# A beta-sheet binder against a methionine-rich loop and its neighboring helix

## The surface under the binder

The surface covered here is a loop rich in leucine, methionine and glycine, together with one face of the helix that follows it. It belongs to a META domain-containing protein from Fusobacterium, and the sequence used may be only one domain of it. The binder is a small protein of 82 residues. Every structure and every effect on binding described below is computed; none has been measured.

Target sequence: MKKTAILLGMVFFMFGCSSLKSNSGEMKKEESISSLYSKEYTLENSDITINFEKDRLYGFSGVNRYMGNYTVDKDNIKIENLGSTMMLGESQKMEEETKYLKDLSEVNKFIIEGNKLILTDGKVTLKFQNLAER

Starting binder: EKIKEVFIMYYEGNLSYTYKYKDYYFKVLQNPDPDKDGSGYYYIAYVMDKKGKIKTFEDYSEENLLDKVEKYLEKLVKEENQ

Structure prediction before any mutation:
């Protein structure tokens, strides 16, 4: 049974200066999170992965498959509602998985540089790379 | 050494706990009690030995469950040191 709660609210804001009059001066734009869609990112020196879709993410955390939600504002990211499967693995893999998921839940910024993705909170840094064949 | 709670996540809407005891990680799933009218919980622990075999433990009390798991893991650790 599918439950779809569509709360469609139309909020009209009157802005005197909300025009798109940004000039084409500086173009050091970071790519938006949407540039990550349909690409698998692998954590450096690991088999841990992360995949982004609109408003949700998922991947392999070392032993289990995991999923969660996220929101983005500029270069800020907030990851919530992490869930996973219930498989058990070797102690080293369980330790790696547990640390990764805890670190992932605490990141608050993302940086996209070519095929690399960095998630960080200023102390912990998770570096991923898209290892696509071509 | 005591069992340490490491992380809590969800599994299909129920809480899933990851615990550590020495070099062992194990998981405990909190389920609705099948013998109650929608109240209370029933706990299942999934514990894997170093050969990859999984043993389960069950209890209506998480405290009692963790005591069972700890005793089992202590036995495994003792056998490893012999």
């Amino acid at each position: 049974m599918k439950k779809t709660a569509i709360l469609l609210g139309m909020v009209f804001f009157m802005f005197g200066c909300s025009s798109l009059k940004s000039n084409s001066g500086e173009m050091k734009k970071e790519e938006s999170i949407s540039s990550l869609y349909s690409k698998e990112y692998t954590l450096e020196n690991s088999d841990i992965t992360i995949n982004f879709e609109k408003d949700r993410l998922y991947g392999f955390s070392g032993v289990n498959r995991y999923m969660g939600n996220y929101t983005v504002d500029k270069d800020n990211i907030k990851i919530e509602n992490l869930g996973s499967t219930m498989m058990l693995g070797e102690s080293q893999k369980m330790e790696e998985e547990t640390k990764y998921l805890k670190d992932l839940s605490e990141v608050n910024k993302f940086i996209i540089e070519g095929n690399k993705l960095i998630l960080t909170d200023g102390k912990v840094t998770l570096k991923f790379q898209n290892l696509a064949e071509r | 050494e005591k069992i340490k709670e490491v992380f809590i996540m969800y599994y299909e809407g129920n809480l899933s706990y990851t615990y550590k005891y020495k070099d062992y990680y194990f998981k405990v799933l909190q389920n609705p009690d099948p013998d109650k009218d929608g109240s209370g919980y029933y706990y299942i622990a999934y514990v894997m030995d170093k050969k990859g075999k999984i043993k389960t433990f069950e209890d209506y009390s998480e405290e009692n469950l963790l005591d069972k798991v700890e005793k089992y893991l202590e036995k495994l650790v003792k056998e490893e040191n012999q």

In the starting model, strand 1 of the binder does much of the work. Its V6 and F7 lie against T98, L101 and K102 on the target's helix, M9 reaches both L101 and the loop at L82, G83 and S84, and Y11 covers T85 and M86. The backbone of Y10 hydrogen-bonds with that of S84. Strand 3 adds Y25 against M94 and E95, with K27 and L29 over M86. Strand 4 adds Y46 on M86 and M48 on L88 and G89. In a loop, the backbone of D23 hydrogen-bonds to S91.

## Strands 3 and 4 at L88, and the binder's helix

The first candidate carries two substitutions, F26W on strand 3 and M48Y on strand 4. With the starting design as the baseline, the pair is predicted to lower affinity for the target by a wide margin. Before the change, binder M48 sits on target L88 and G89, while F26 only grazes L88. Afterward the model cannot place the binder with confidence, so no new contacts can be read. Both new side chains differ in size and shape from the old ones, which may upset the fit near L88, but the pair does not show which matters more. The starting design is kept.

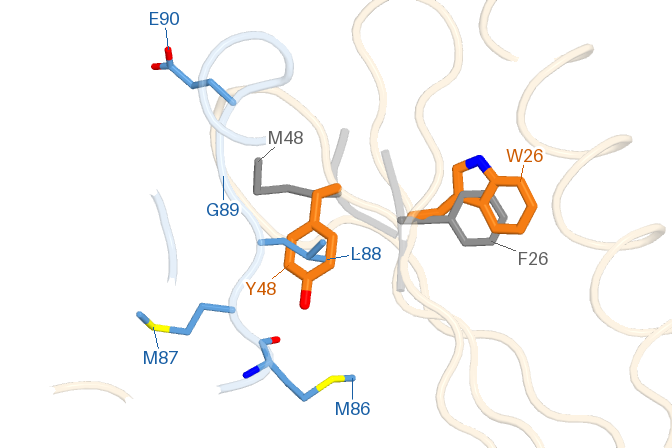
Close-up of F26W and M48Y laid onto the earlier design's pose, with old side chains in gray, new ones in orange and target residues M86 to E90 in blue. Only one of the repeated predictions is pictured each time, with dashes for its possible hydrogen bonds; the text counts only contacts that most of the models share.

The next candidate makes a single substitution, Y72R, on the binder's helix. If Y72R were made, binding to the target would probably be improved, by a clear margin. Neither the tyrosine nor the arginine has a steady contact with the target. Elsewhere, binder Y10 now rests on target N81, while L29 gives up M86. These shifts do not account for the gain. Y72R is carried forward into the running best.

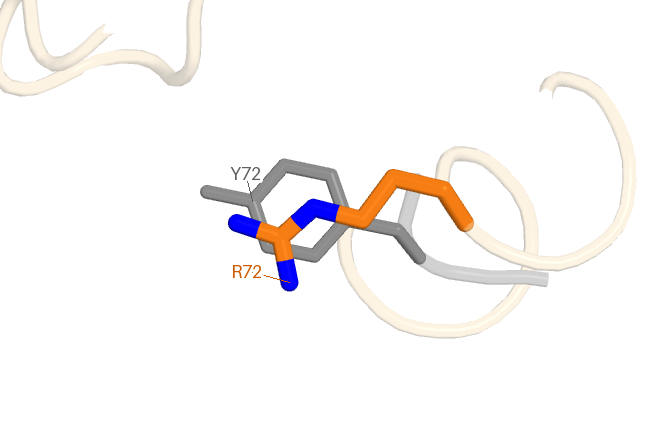
Close-up of Y72R on the binder's helix, where no target residue is close enough to be drawn.

## Strand 1 from T98 to N81

This candidate combines V6L on strand 1 with S16M on strand 2. With both in place, the binder is predicted to hold the target far less tightly. V6 had been resting on target T98, and S16 had only a light touch on M86; the new model has no trustworthy placement to compare. Both substitutions add nonpolar bulk, which may crowd the interface, though the pair leaves the two effects tangled. The running best is unchanged.

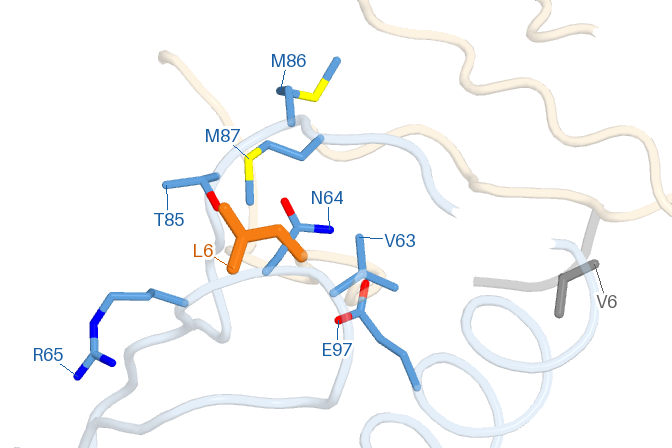
Close-up of V6L laid onto the earlier design's pose, with target residues including T85, M86, M87 and E97.

Here two tyrosines become glutamine, Y10Q on strand 1 and Y46Q on strand 4. Against the running best, the pair is predicted to lower affinity clearly. Q10 keeps the backbone hydrogen bonds with target L82 and S84 but loses the side-chain contact with N81. Q46 leaves M86 and just brushes L88. The pose shifts, L29 returns to M86, and K50 gains a hydrogen bond to S91, yet the balance is still unfavorable. One likely factor is the loss of tyrosine's broad ring at position 10, but the pair does not prove it. Neither substitution is kept.

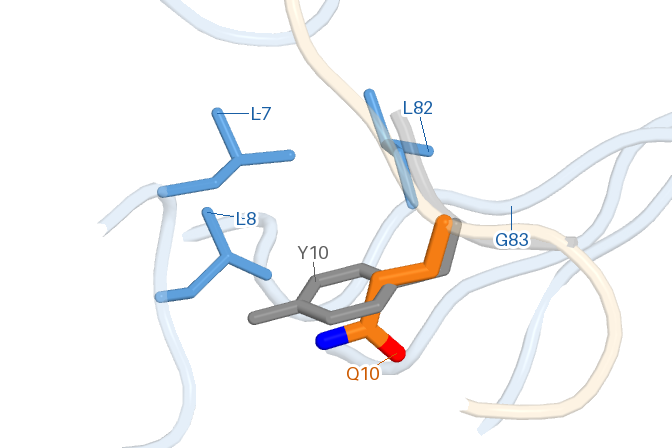
Close-up of Y10Q, with the old binder laid onto the new pose and target residues L7, L8, L82 and G83.

The next candidate tests position 10 alone, with Y10H. If it were made, binding would probably be compromised, again clearly. The contact with target N81 disappears, and so does the backbone hydrogen bond with L82; the one with S84 remains. Histidine is aromatic, but its ring is smaller and more polar than tyrosine's, which may leave it less able to cover N81. Since nothing else changes, this predicted loss belongs to position 10. The running best keeps Y10.

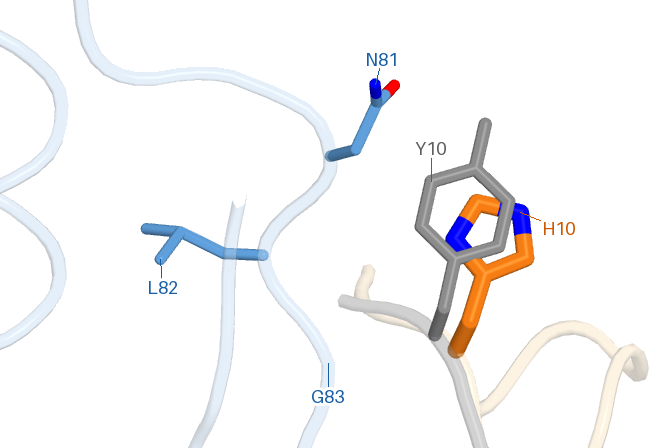
Close-up of Y10H beside target residues N81, L82 and G83.

## The helix at L101 and the loop at M86

This candidate pairs F7L on strand 1 with Y46K on strand 4. With F7L and Y46K, the binder appears in the model to bind the target much more tightly. F7 had covered target L101, K102 and S105; L7 covers T98, L101 and K102, so it moves toward the middle of the helix. K46 gives up M86 for a faint touch on L88, but S16 and L29 of the binder now both sit on M86, and K50 hydrogen-bonds to S91. Leucine is nonpolar and more compact than phenylalanine, which may suit the patch around L101. The pair cannot divide the credit. Both substitutions join the running best.

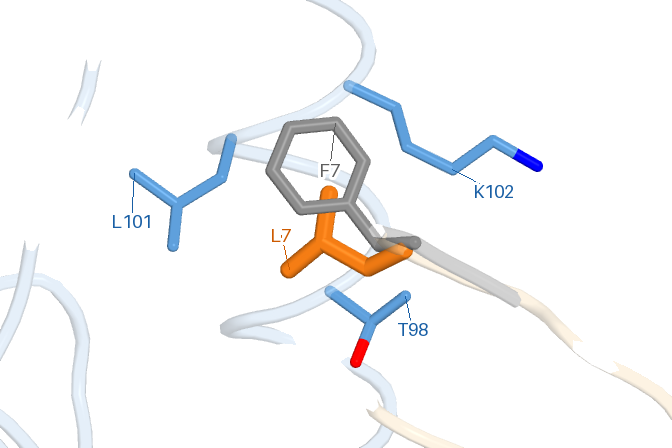
Close-up of F7L, with the old binder laid onto the new pose and target residues T98, L101 and K102.

S16M now comes back, this time alone. Relative to the running best, it is predicted to lower affinity severely. S16 had been sitting on target M86, and with methionine there the placement of the whole binder becomes uncertain. Methionine is nonpolar and could in principle suit M86, so simple chemistry gives no ready reason for the loss. S16 stays.

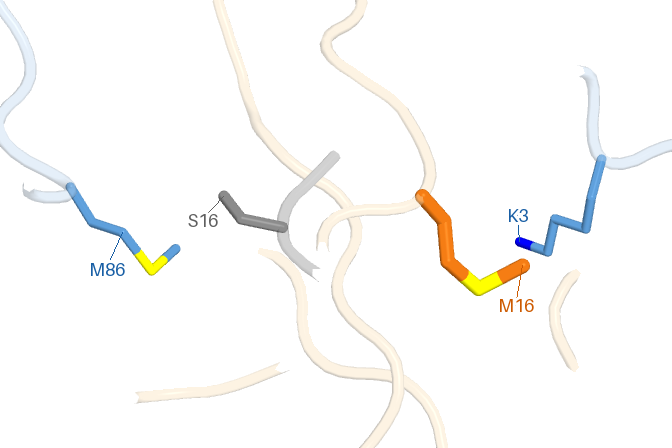
Close-up of S16M laid onto the earlier design's pose, with target residues K3 and M86.

The next candidate joins L7D on strand 1 to K27L on strand 3. If both were made, binding would probably be badly compromised. L7 had rested on target T98, L101 and K102, and K27 on M86 and L88; the new model offers no dependable pose. An aspartate puts a negative charge against nonpolar L101, a plausible cost that attraction to K102 may not repay. K27L could contribute too, and the pair does not isolate it. The running best remains as it was.

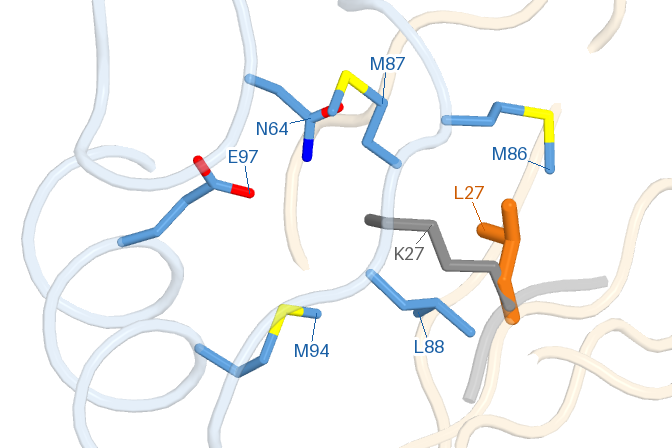
Close-up of K27L laid onto the earlier design's pose, with target residues including M86, M87, L88, M94 and E97.

## Strand 1, M86 and the residues out of reach

I8Y changes a strand 1 residue that has no steady contact with the target. With I8Y, the binder is predicted to hold the target less tightly, by a clear margin. The tyrosine makes no steady contact either, so the interface does not explain the drop. Tyrosine is larger and more polar than isoleucine, and the cause may lie inside the binder, but that is only a possibility. I8 is retained.

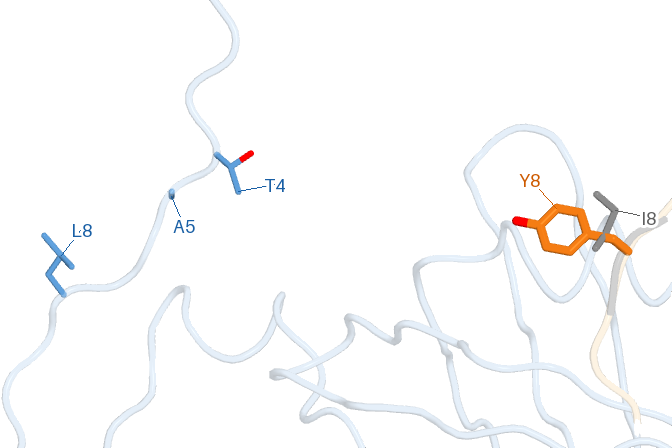
Close-up of I8Y, with target residues T4, A5 and L8.

S16G on strand 2 is combined with K46Y on strand 4, which restores the starting design's residue. Against the running best, the pair is predicted to lower affinity clearly. G16 no longer reaches target M86, as expected of a residue with no side chain. Y46 touches L88 as faintly as K46 did, and L7 loses T98. The vacancy at M86 may be part of the reason, though the two substitutions are not separated. Neither is adopted.

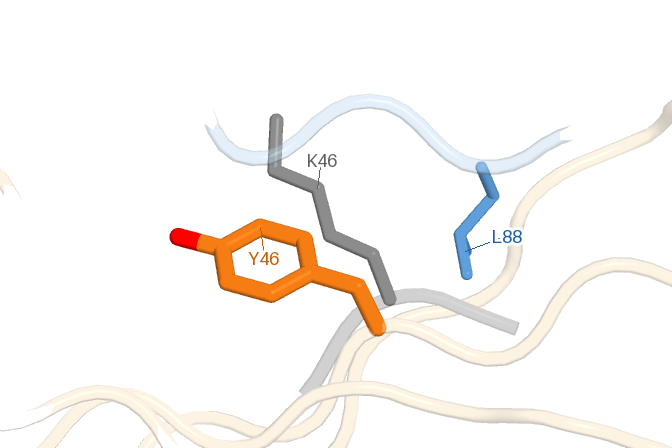
Close-up of K46Y beside target residue L88.

E62I lies on the binder's helix. If it were made, binding would probably be untouched. Neither glutamate nor isoleucine has a steady contact with the target, which fits the neutral prediction even though a charge has been removed. The running best keeps E62.

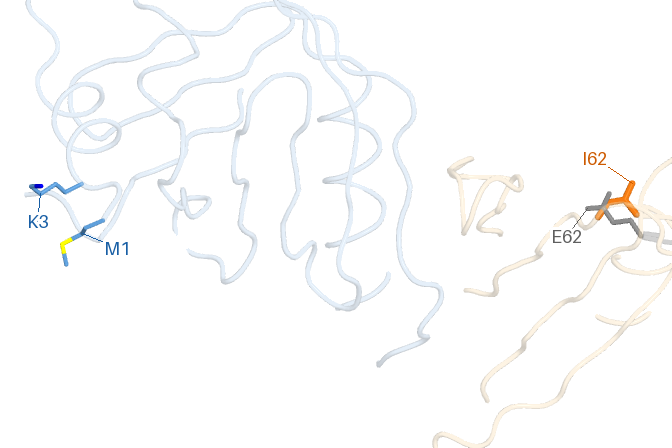
Close-up of E62I, with target residues M1 and K3.

E5Q on strand 1 now accompanies S16M on strand 2. With the two together, the binder appears in the model to bind the target more tightly, by a clear margin. Residue 5 has no steady contact before or after, while M16 sits on target M86 as S16 did. The same S16M, tried alone on this same running best, had left the pose uncertain. E5Q may therefore make the methionine tolerable, but E5Q alone is untested and the contacts show no mechanism. Both substitutions enter the running best.

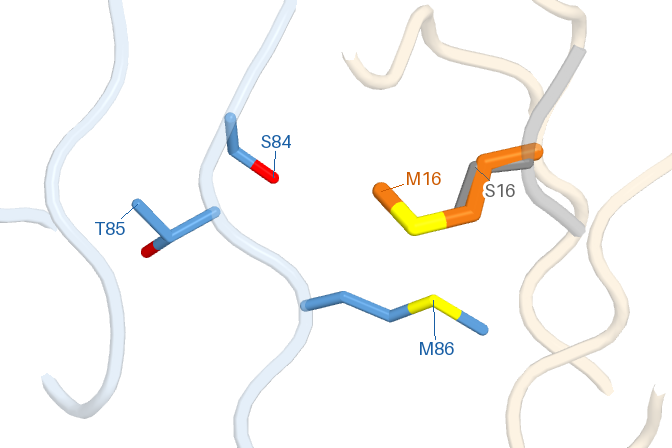
Close-up of S16M beside target residues S84, T85 and M86.

## T98, L88 and the distant loop

V6L returns, now with F26I on strand 3. Against the running best, the pair is predicted to lower affinity drastically. V6 had rested on target T98 and F26 had lightly met L88; the new pose cannot be trusted. Leucine is larger than valine and isoleucine lacks phenylalanine's ring, so either change could disturb the fit. The running best holds.

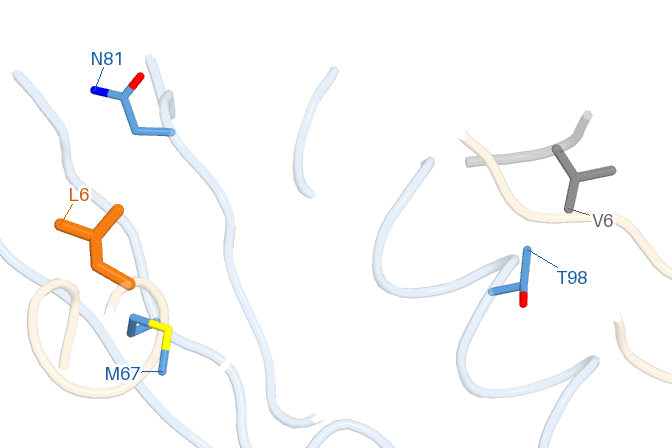
Close-up of V6L laid onto the earlier design's pose, with target residues M67, N81 and T98.

F26I appears again, this time with E80D on the binder's helix. If both were made, binding would probably be heavily compromised, and confidence in the pose is lost once more. E80 has no steady target contact, and aspartate keeps its negative charge while being shorter. That makes F26I the likelier source, perhaps because the aromatic ring is gone, though neither substitution has been tested alone. Neither is carried forward.

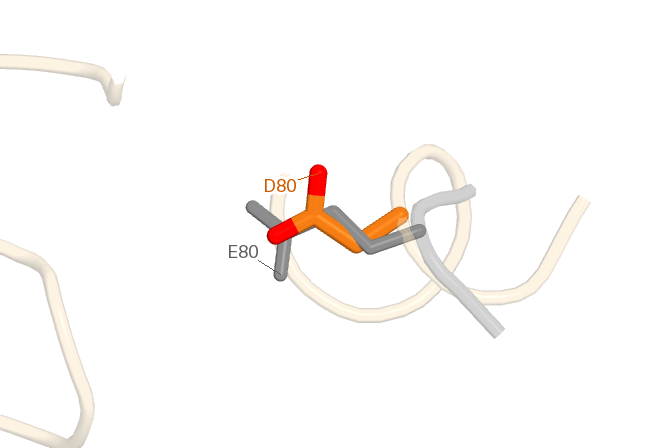
Close-up of E80D laid onto the earlier design's pose, where no target residue is close enough to be drawn.

G38S and S39N fall together in a binder loop. With both, the binder is predicted to hold the target just as tightly. None of the residues involved, old or new, has a steady contact with the target, so the neutral prediction is unsurprising. The running best keeps G38 and S39.

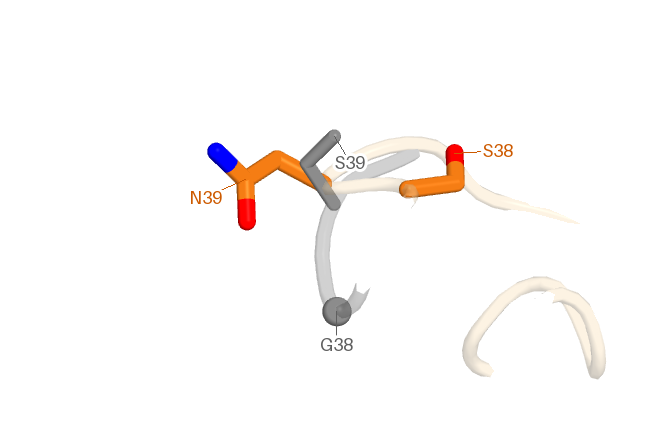
Close-up of G38S and S39N, with the old binder laid onto the new pose and no target residue close enough to be drawn.

## The loop from L82 to L88

M9Y on strand 1 is paired with K36E in a binder loop. Against the running best, they are predicted to lower affinity by a wide margin. M9 had covered target L82, G83, S84 and L101; Y9 keeps only S84 and L101. K36 has no steady contact in either form. K27 gains a salt bridge with E97 and I54 settles on L88, but these do not make up the difference. Tyrosine's rigid ring may follow this surface less well than methionine's flexible chain. The running best retains M9 and K36.

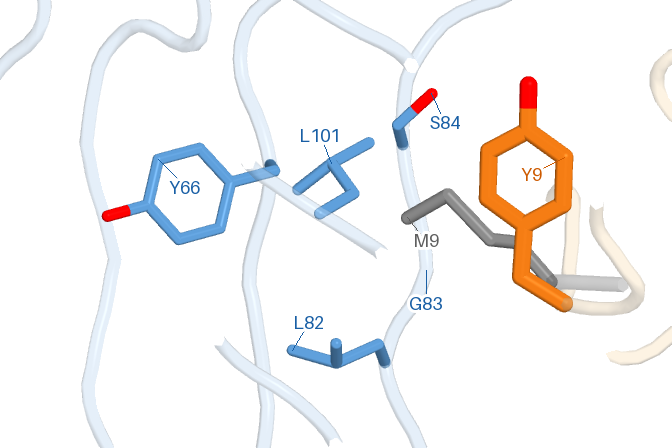
Close-up of M9Y, with target residues Y66, L82, G83, S84 and L101.

Y11L on strand 1 is joined by K27E on strand 3. If both were made, binding would probably be severely compromised. Y11 had covered target T85 and M86, and K27 had covered M86 and L88; the new model gives no reliable placement. K27E reverses a charge in a region that includes acidic E97, so repulsion is a reasonable suspicion, but the loss of Y11's ring may matter as well. Both original residues stay.

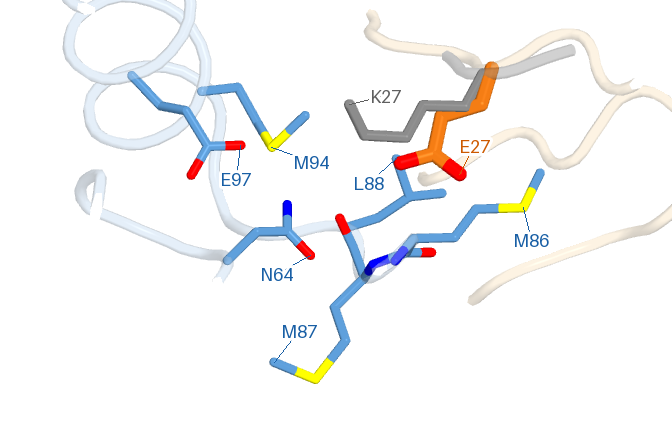
Close-up of K27E laid onto the earlier design's pose, with target residues including M86, L88, M94 and E97.

Y11F and L29F place phenylalanine on strands 1 and 3. With both, the binder appears in the model to bind the target far less tightly. Yet F11 still covers target T85 and M86, and F29 still covers M86. The listed contacts therefore do not explain the drop. Y11F removes a hydroxyl and L29F adds bulk, and the pair does not say which counts. The running best is unchanged.

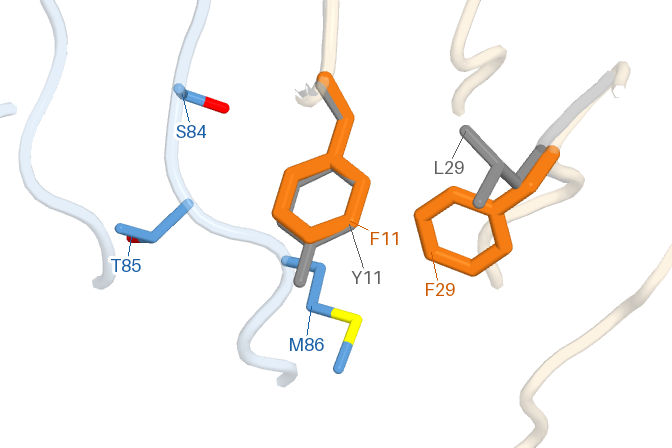
Close-up of Y11F and L29F beside target residues S84, T85 and M86.

## The assembled interface

The best design overall carries E5Q, F7L, S16M, Y46K and Y72R, and its predicted affinity is far better than that of the starting design. Its pose is modelled with confidence, and in it K46 rests on target M86.

Final binder: EKIKQVLIMYYEGNLMYTYKYKDYYFKVLQNPDPDKDGSGYYYIAKVMDKKGKIKTFEDYSEENLLDKVEKRLEKLVKEENQ

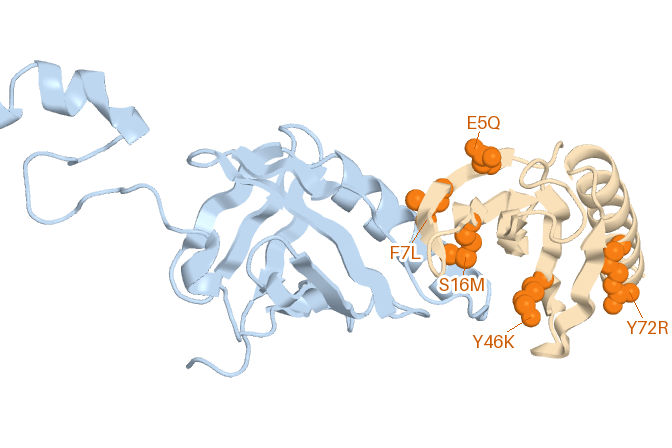
The whole final complex, with the target in pale blue, the binder in pale orange and the side chains that differ from the start as orange spheres.

## What this target wants from a binder

The predictions favor a strand 1 that lays nonpolar side chains along the target's helix and loop. Leucine at position 7 suits T98, L101 and K102, and aspartate there is best avoided. Valine at 6 and methionine at 9 look worth keeping, although their replacements were tried only in pairs. Tyrosine at 10 has firmer support, because histidine alone is predicted to weaken binding. Tyrosine at 11 also seems valuable, with less certainty.

Around M86 and L88, the predictions favor lysine at 27, leucine at 29 and methionine at 48, again judged only from paired substitutions. Phenylalanine at 26 appears sensitive despite its faint contact, since every candidate that changes it fares far worse. Methionine at 16 is favored only alongside glutamine at 5. Lysine at 46 belongs to the preferred combination, but its own share is unknown.

Contact alone is an incomplete guide. Y72R is predicted to help without touching the target, I8Y to hurt without touching it, and Y11F with L29F to hurt while keeping its contacts. The predictions favor changing the contacting strands cautiously, one position at a time where possible, and treating the loop at 38 and 39 and helix position 62 as more tolerant.